Engineer: The target is a bacterial protein annotated as containing an oxidoreductase C-terminal domain, and the chain here may be only one domain of it. The binder is a nanobody, and both chains are numbered sequentially from their first residue.
Target sequence: MPWQWSDQYDLKLQMAGIKNECDRTVLRGAPSSQRFCIFHLKEDRLHCVEAINSPQEFASGKQFIAAGARIDVERLGNPAVPLNDAIA
Starting nanobody sequence: QVQLQESGGGLVQAGGSLRLSCAASGRGLNFLLMGWFRQAPGKEREFVAAVEWERGFTYYADSVKGRFTISRDNAKNTVFLQMNSLKPEDTAVYYCAGYDRYTRGSDNYVRDYWGKGTQVTVSS

Folding the sequences together gives this model.
Amino acid sequence: MPWQWSDQYDLKLQMAGIKNECDRTVLRGAPSSQRFCIFHLKEDRLHCVEAINSPQEFASGKQFIAAGARIDVERLGNPAVPLNDAIA
Amino acid sequence: QVQLQESGGGLVQAGGSLRLSCAASGRGLNFLLMGWFRQAPGKEREFVAAVEWERGFTYYADSVKGRFTISRDNAKNTVFLQMNSLKPEDTAVYYCAGYDRYTRGSDNYVRDYWGKGTQVTVSS
Repeated sequence: MPWQWSDQYDLKLQMAGIKNECDRTVLRGAPSSQRFCIFHLKEDRLHCVEAINSPQEFASGKQFIAAGARIDVERLGNPAVPLNDAIA
Repeated sequence: QVQLQESGGGLVQAGGSLRLSCAASGRGLNFLLMGWFRQAPGKEREFVAAVEWERGFTYYADSVKGRFTISRDNAKNTVFLQMNSLKPEDTAVYYCAGYDRYTRGSDNYVRDYWGKGTQVTVSS
């Protein structure tokens, strides 16, 4: 399948939480897929999610932030691991 | 409008090194991440390396870990790729990409920008 580049396509960004004072970021998903997330953590707890064309991950990220859940960073960054299994 | 310009490609013998640069220009840049992708003839474009812009965390494809290092200069909106221990299979056009955040109305978006690419050729 041919790959096509276009500057006219914008990726939807859903953001929740606060990036200030975070000490780590975790990338989940491949940027070339146009579906991926950047999670911002402080002391292994999720403080902000930036979800690119990823509404289910956005919804889960909001729940993790509200719950103050401790995150397994390696599992969070591994898209083969279901997102709920990244809760420690 | 964001423009990305790669430089530093060329011909090198196996085992050698090259350093690629990519400078981003534009107003109001708010990068989520920048990185490098490559495409060999007849193959799909593949991820090489990325740096998350705000905190500088780096990510690498398994095929380049330990040999390539991505770095950034925030003040100049520039990303670098140091490529050591080059192999013939690293031969490709290397593309710089930047993922820039912006808002339109009350909605948030990311737009990906791509350079035109720089050829890297590794001879055996």
Where on the target does the nanobody sit?

Analyst: On a face built mostly from strands. Target residues Tyr9 to Leu13 form one strand, with Phe36, Ile38, Glu50 and Ile52 supplying a largely greasy patch beside it. Around that lie charged residues (Asp10, Lys12, Lys19), the stretch from Cys22 to Leu27, and a loop at Pro31 and Ser32. The poses and the binding outcomes alike are computational estimates; nothing here has been measured.

Engineer: The starting design is the first incumbent. In CDR2, its Arg55 hydrogen-bonds to the backbone of target Lys19 and Cys22 and lies against Cys22. Can I order R55T without worrying about losing binding?

Analyst: No, binding likely drops. Thr55 has no lasting contact with the target. The probable reason is reach: threonine is too short to replace arginine's hydrogen bonds. The incumbent stays.

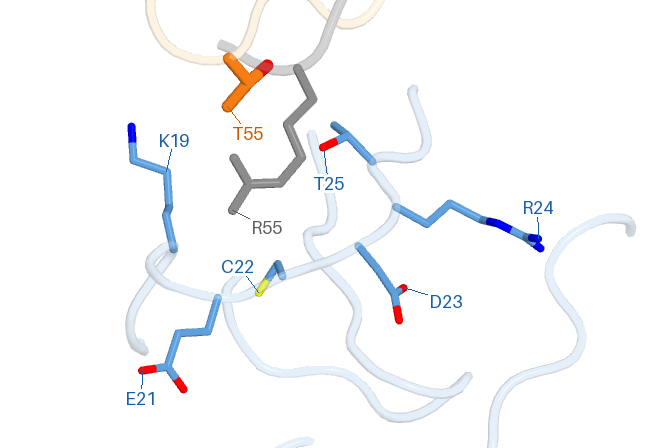
Close-up of R55T, with the old side chain in gray, the new one in orange and target residues, including Lys19 and Cys22, in blue. Each close-up shows one of several predicted models, with close polar atoms joined by dashes; some don't hold up in repeat predictions, and the text doesn't count them.

Engineer: Now CDR3. The incumbent's Tyr102 hydrogen-bonds to target Asp10 and rests against it. Is the Y102W variant predicted to be the better binder here?

Analyst: No, predicted comparable. Trp102 keeps both the hydrogen bond and the packing on Asp10. That fits the chemistry, since tryptophan is also a large aromatic with a polar N–H. The replacement is not carried forward.

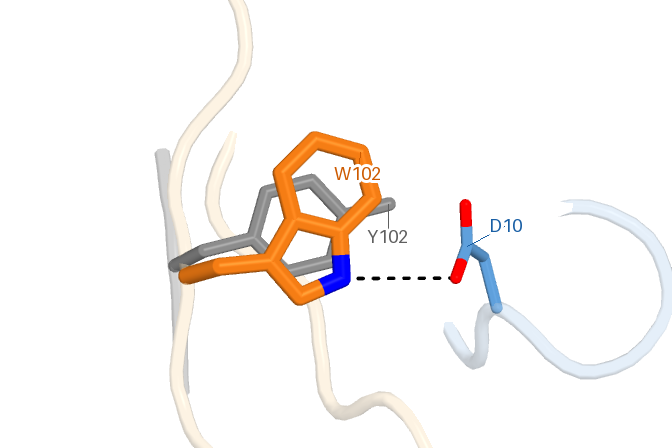
Close-up of Y102W beside target Asp10.

Engineer: Back to CDR2, where Tyr59 hydrogen-bonds to the backbone of target Thr25 and covers Leu27. Does the Y59G variant show enhanced affinity over the incumbent?

Analyst: No, affinity is predicted to be diminished. Gly59 makes no steady contact with the target. Glycine has no side chain, so both the hydrogen bond and the greasy cover over Leu27 go, which likely explains the loss. Small packing gains by the binder's Leu33 and Glu52 don't appear to compensate.

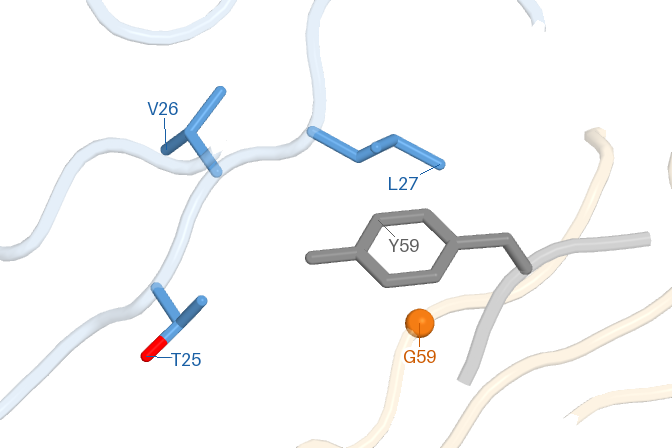
Close-up of Y59G, with target residues Thr25, Val26 and Leu27 drawn.

Engineer: Val110, in CDR3, pairs backbone to backbone with target Leu11, while its side chain packs against Leu11, Leu13 and Ile52. Can I order V110F without worrying about losing binding?

Analyst: No, a large drop in binding is predicted. The model no longer settles on a trustworthy pose, so there are no new contacts worth reading. Phenylalanine is much bulkier than valine, and a space that suits the smaller side chain may not admit it.

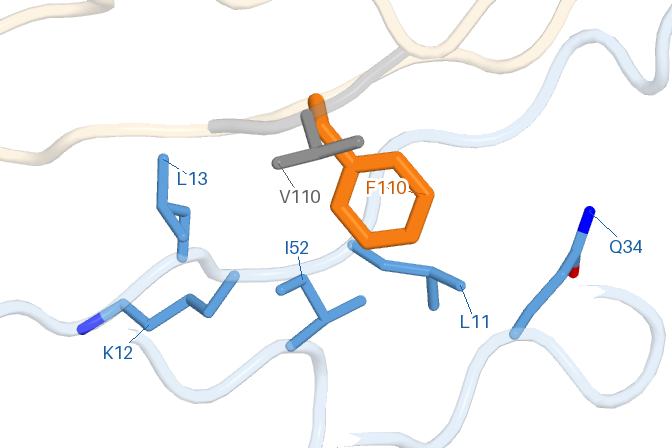
Close-up of V110F, with target residues including Leu11, Leu13 and Ile52 drawn.

Engineer: Position 102 again, with a polar, non-aromatic side chain in place of the tyrosine that contacts Asp10. Is the Y102Q variant predicted to be the better binder here?

Analyst: No, predicted comparable. Gln102 only grazes target Asp10. Nearby, the binder's Tyr99 gains packing on Leu11 while Tyr109 loses its packing on Lys12. The tyrosine's contact with Asp10 seems to contribute little that the design depends on.

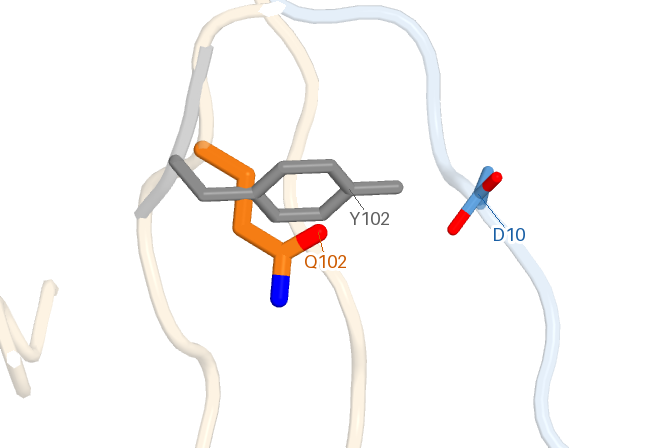
Close-up of Y102Q beside target Asp10.

Engineer: And a smaller side chain there? Does the Y102T variant show enhanced affinity over the incumbent, which still has Tyr102 against Asp10?

Analyst: No, the predicted affinity is comparable. Thr102 has no lasting contact with the target at all. With tryptophan, glutamine and threonine all landing level with tyrosine, position 102 looks tolerant, and the incumbent remains the starting design.

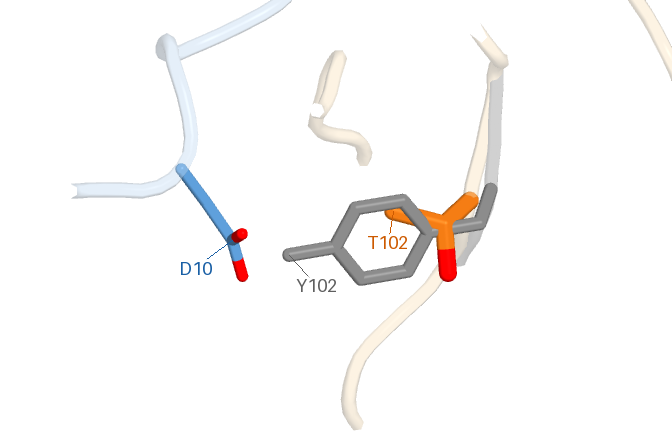
Close-up of Y102T, with target Asp10 drawn.

Engineer: Arg55 once more, with its hydrogen bonds to the backbone of Lys19 and Cys22. Can I order R55G without worrying about losing binding?

Analyst: No, binding is expected to drop. Gly55 touches nothing on the target. Other binder contacts shift too: Leu32 leaves Phe36, Phe57 leaves Arg24, and Glu52 moves close to target Glu50, a like charge. As with threonine, the likely cause is the loss of a long side chain that can hydrogen-bond.

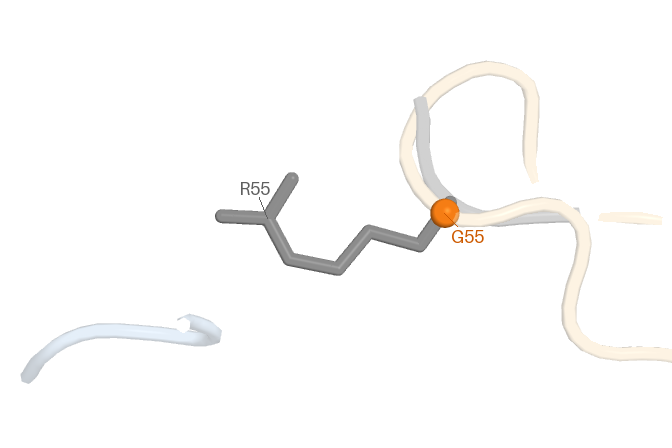
Close-up of R55G with the old binder laid onto the new pose, where no target residue is close enough to be drawn.

Engineer: Val110 again, paired with Leu11 and packed among Leu11, Leu13 and Ile52. Is the V110W variant predicted to be the better binder here?

Analyst: No, predicted far worse. Once more the model gives no pose to rely on, so the contacts can't explain the result directly. Tryptophan is larger still than phenylalanine, and excess bulk is the simplest inference for both.

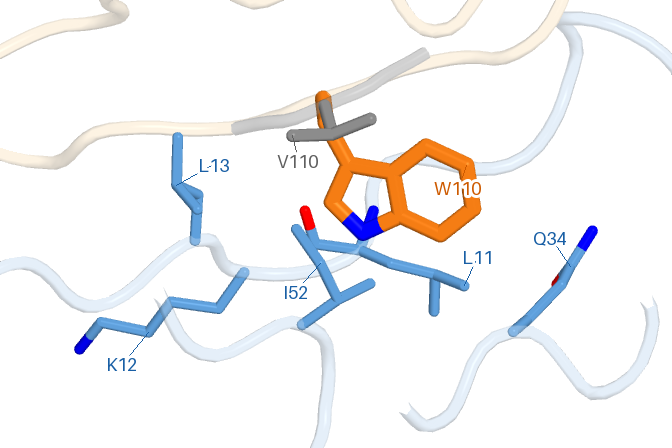
Close-up of V110W, with target residues including Leu11, Leu13 and Ile52 drawn.

Engineer: In CDR2, the incumbent's Glu52 packs on target Thr25. Does the E52H variant show enhanced affinity over the incumbent?

Analyst: Yes, affinity is predicted to be enhanced. His52 packs on target Ile38 and His40 and hydrogen-bonds to Glu50. The binder's Arg101 loses its salt bridge with Glu50, yet the balance is favorable. A plausible reason is charge: histidine can partner the acidic Glu50, whereas glutamate would tend to repel it. The design carrying E52H becomes the incumbent.

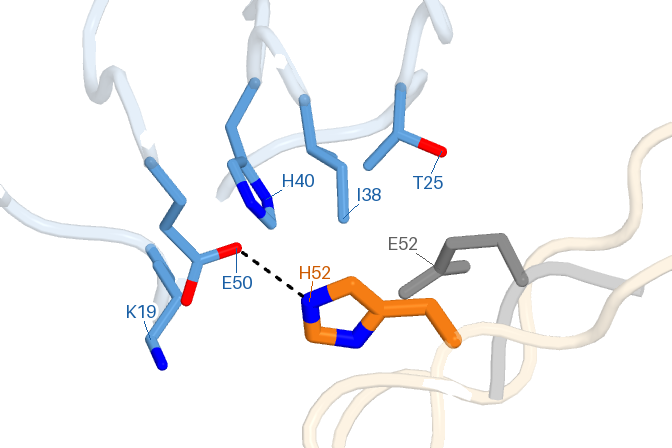
Close-up of E52H, with target residues including Ile38, His40 and Glu50 drawn.

Engineer: So everything now builds on E52H. Phe57, also in CDR2, packs on target Asp23, Arg24 and Thr25. Can I order F57Y without worrying about losing binding?

Analyst: No, binding likely drops. Tyr57 gains a hydrogen bond to the backbone of Cys22 but keeps only the Thr25 packing, and the binder's Tyr59 loses its contact with Val26. The added hydroxyl seems to cost more in packing than its hydrogen bond returns.

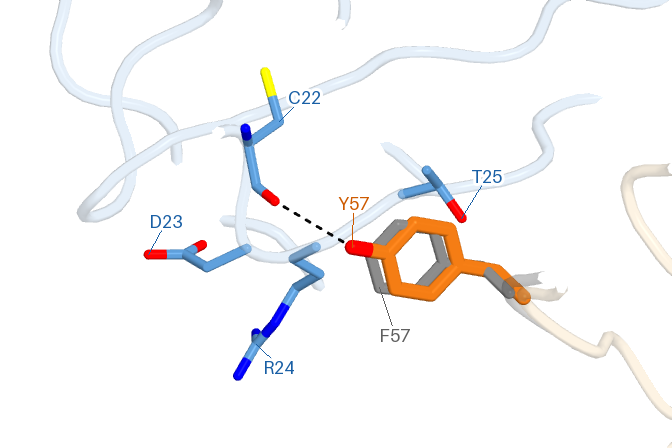
Close-up of F57Y, with target residues Cys22, Asp23, Arg24 and Thr25 drawn.

Engineer: Over to CDR1, where Leu32 packs on target Ile38 and Ile52. Is the L32I variant predicted to be the better binder here?

Analyst: No, predicted comparable. Ile32 still packs on Ile38 and now touches Glu50 in place of Ile52. Leucine and isoleucine are similar in size and equally greasy, which fits an even result. The E52H design stays the incumbent.

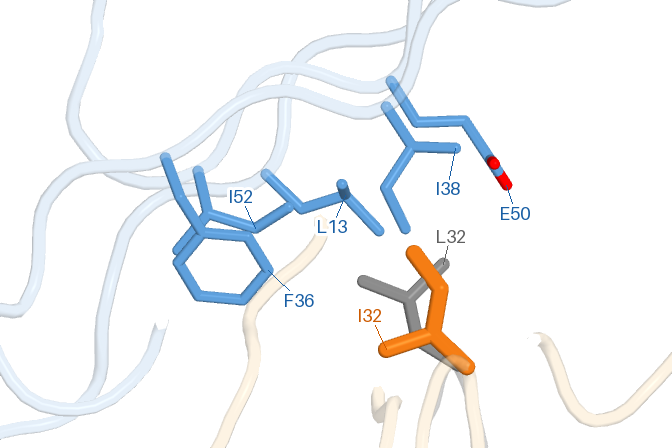
Close-up of L32I, with target residues including Ile38, Glu50 and Ile52 drawn.

Engineer: Its neighbor Leu33 packs on target Phe36 and Ile38. Does the L33F variant show enhanced affinity over the incumbent?

Analyst: No, it is predicted to be greatly diminished. Yet Phe33 still packs on Phe36 and Ile38, and the binder's Phe47 even gains contact with Pro31. The listed contacts therefore don't explain the loss. Phenylalanine's greater bulk may strain the fit, but that is a tentative guess.

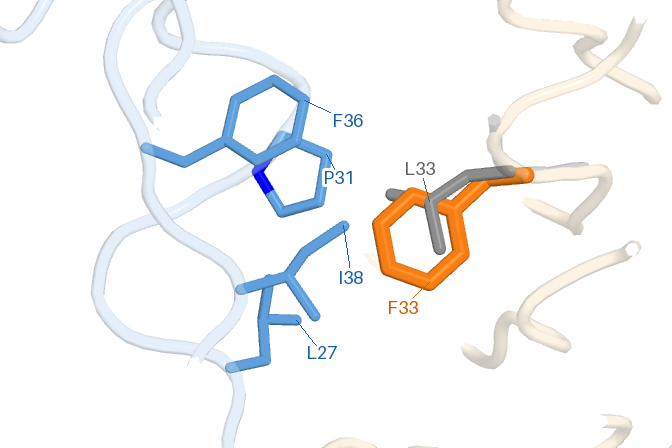
Close-up of L33F, with target residues including Pro31, Phe36 and Ile38 drawn.

Engineer: In CDR3, Tyr109 packs across target Asp10, Leu11 and Lys12. Can I order Y109K without worrying about losing binding?

Analyst: No, binding is predicted to drop. Lys109 makes only faint contact with Leu11, Lys12 and Leu13. The binder's Asp107 also loses its salt bridge with Lys12, and Tyr102 leaves Asp10. Setting a positive side chain beside the positive Lys12, in place of a broad aromatic, is the likely problem.

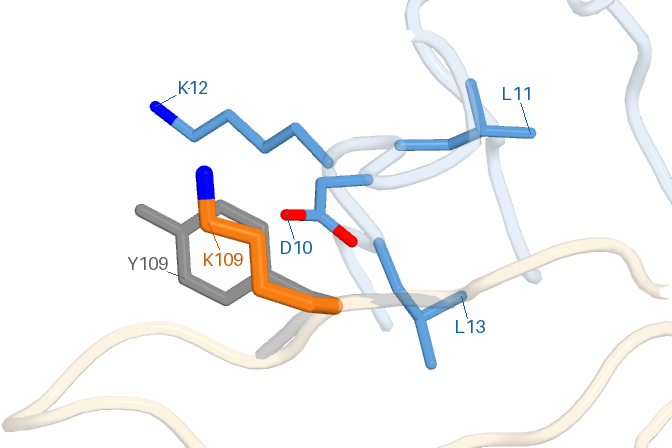
Close-up of Y109K, with target residues Asp10, Leu11, Lys12 and Leu13 drawn.

Engineer: Back to Leu32, which packs on Ile38 and Ile52 in the incumbent. Is the L32S variant predicted to be the better binder here?

Analyst: No, predicted far worse. Ser32 makes only slight contact with Ile38 and Glu50. Serine is small and polar, so it probably leaves this greasy patch poorly covered. Isoleucine held level at the same position, which suggests that greasy bulk matters more than its exact shape.

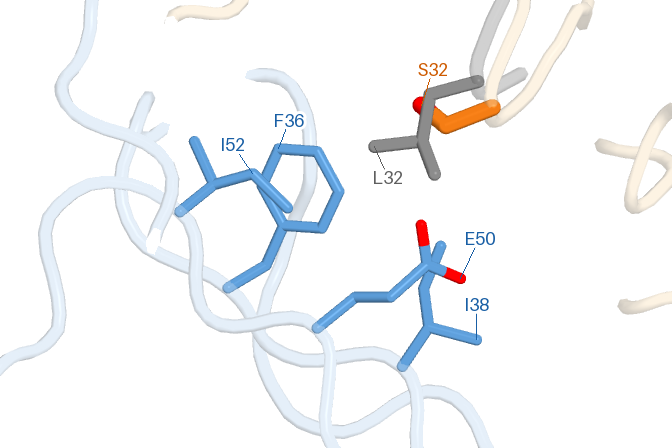
Close-up of L32S, with target residues Phe36, Ile38, Glu50 and Ile52 drawn.

Engineer: Near the end of CDR3, Asp112 hydrogen-bonds to target Gln34. Does the D112L variant show enhanced affinity over the incumbent?

Analyst: Yes, greatly enhanced, by prediction. The Gln34 hydrogen bond goes, and the backbone of Leu112 pairs with that of target Tyr9. The binder's Phe47 gains packing on Pro31, while Tyr109 leaves Asp10 and Tyr59 leaves Val26. The leucine side chain itself has no listed contact, so the size of the gain is not fully explained; shedding a negative charge near the target's acidic Asp7 may help. The incumbent now carries both E52H and D112L.

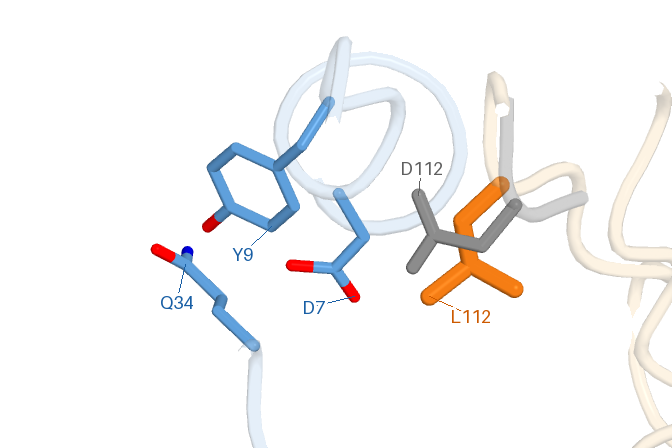
Close-up of D112L, with target residues Asp7, Tyr9 and Gln34 drawn.

Engineer: On that design, Asp107 in CDR3 packs on target Lys12 and forms a salt bridge with it. Can I order D107E without worrying about losing binding?

Analyst: Yes, binding should hold steady, as modelled. Glu107 keeps the salt bridge but not the packing, and the binder's Tyr109 regains contact with Asp10. Both side chains are acidic, which fits the even result. With no gain predicted, Asp107 stays.

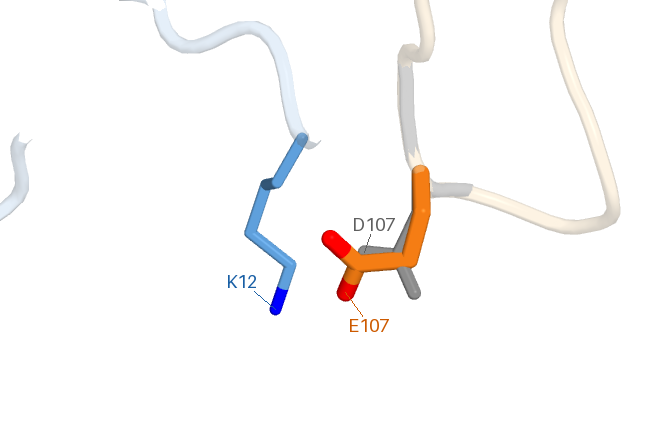
Close-up of D107E beside target Lys12.

Engineer: Which design stands as the overall best?

Analyst: The one combining E52H and D112L, predicted to be far better than the starting nanobody.
Final nanobody sequence: QVQLQESGGGLVQAGGSLRLSCAASGRGLNFLLMGWFRQAPGKEREFVAAVHWERGFTYYADSVKGRFTISRDNAKNTVFLQMNSLKPEDTAVYYCAGYDRYTRGSDNYVRLYWGKGTQVTVSS

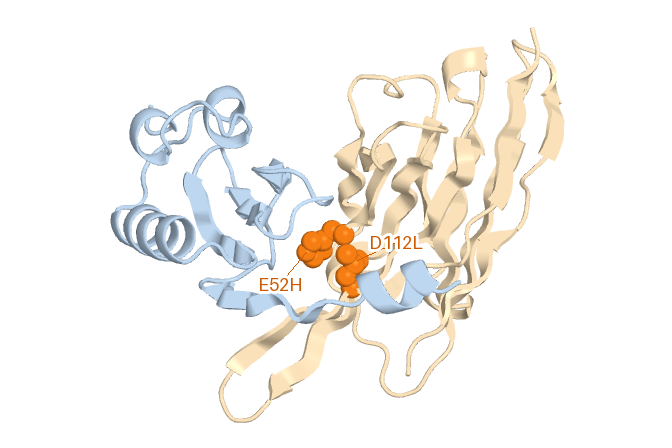
The whole final complex, with the target in pale blue, the binder in pale orange and the side chains that differ from the start as orange spheres.

Engineer: What does this target want from a binder?

Analyst: The predictions favor a greasy center with matched charges around it. At binder position 32, keep leucine or isoleucine over Ile38; avoid small, polar serine. At 33, keep leucine, since phenylalanine fares badly for reasons the contacts don't show. At 110, keep valine beside the Leu11 strand and avoid large aromatics.

In CDR2, the predictions favor histidine at 52, near Glu50, over glutamate. Position 55 wants arginine's reach to the backbone around Cys22, and neither threonine nor glycine supplies it. Phenylalanine at 57 is favored over tyrosine, and tyrosine at 59 over glycine.

Along CDR3, keep an aromatic rather than a lysine at 109, and an acid at 107 to pair with Lys12. Leucine is strongly favored over aspartate at 112, though the reason is less certain. Position 102 tolerates varied side chains, so it offers freedom for other needs.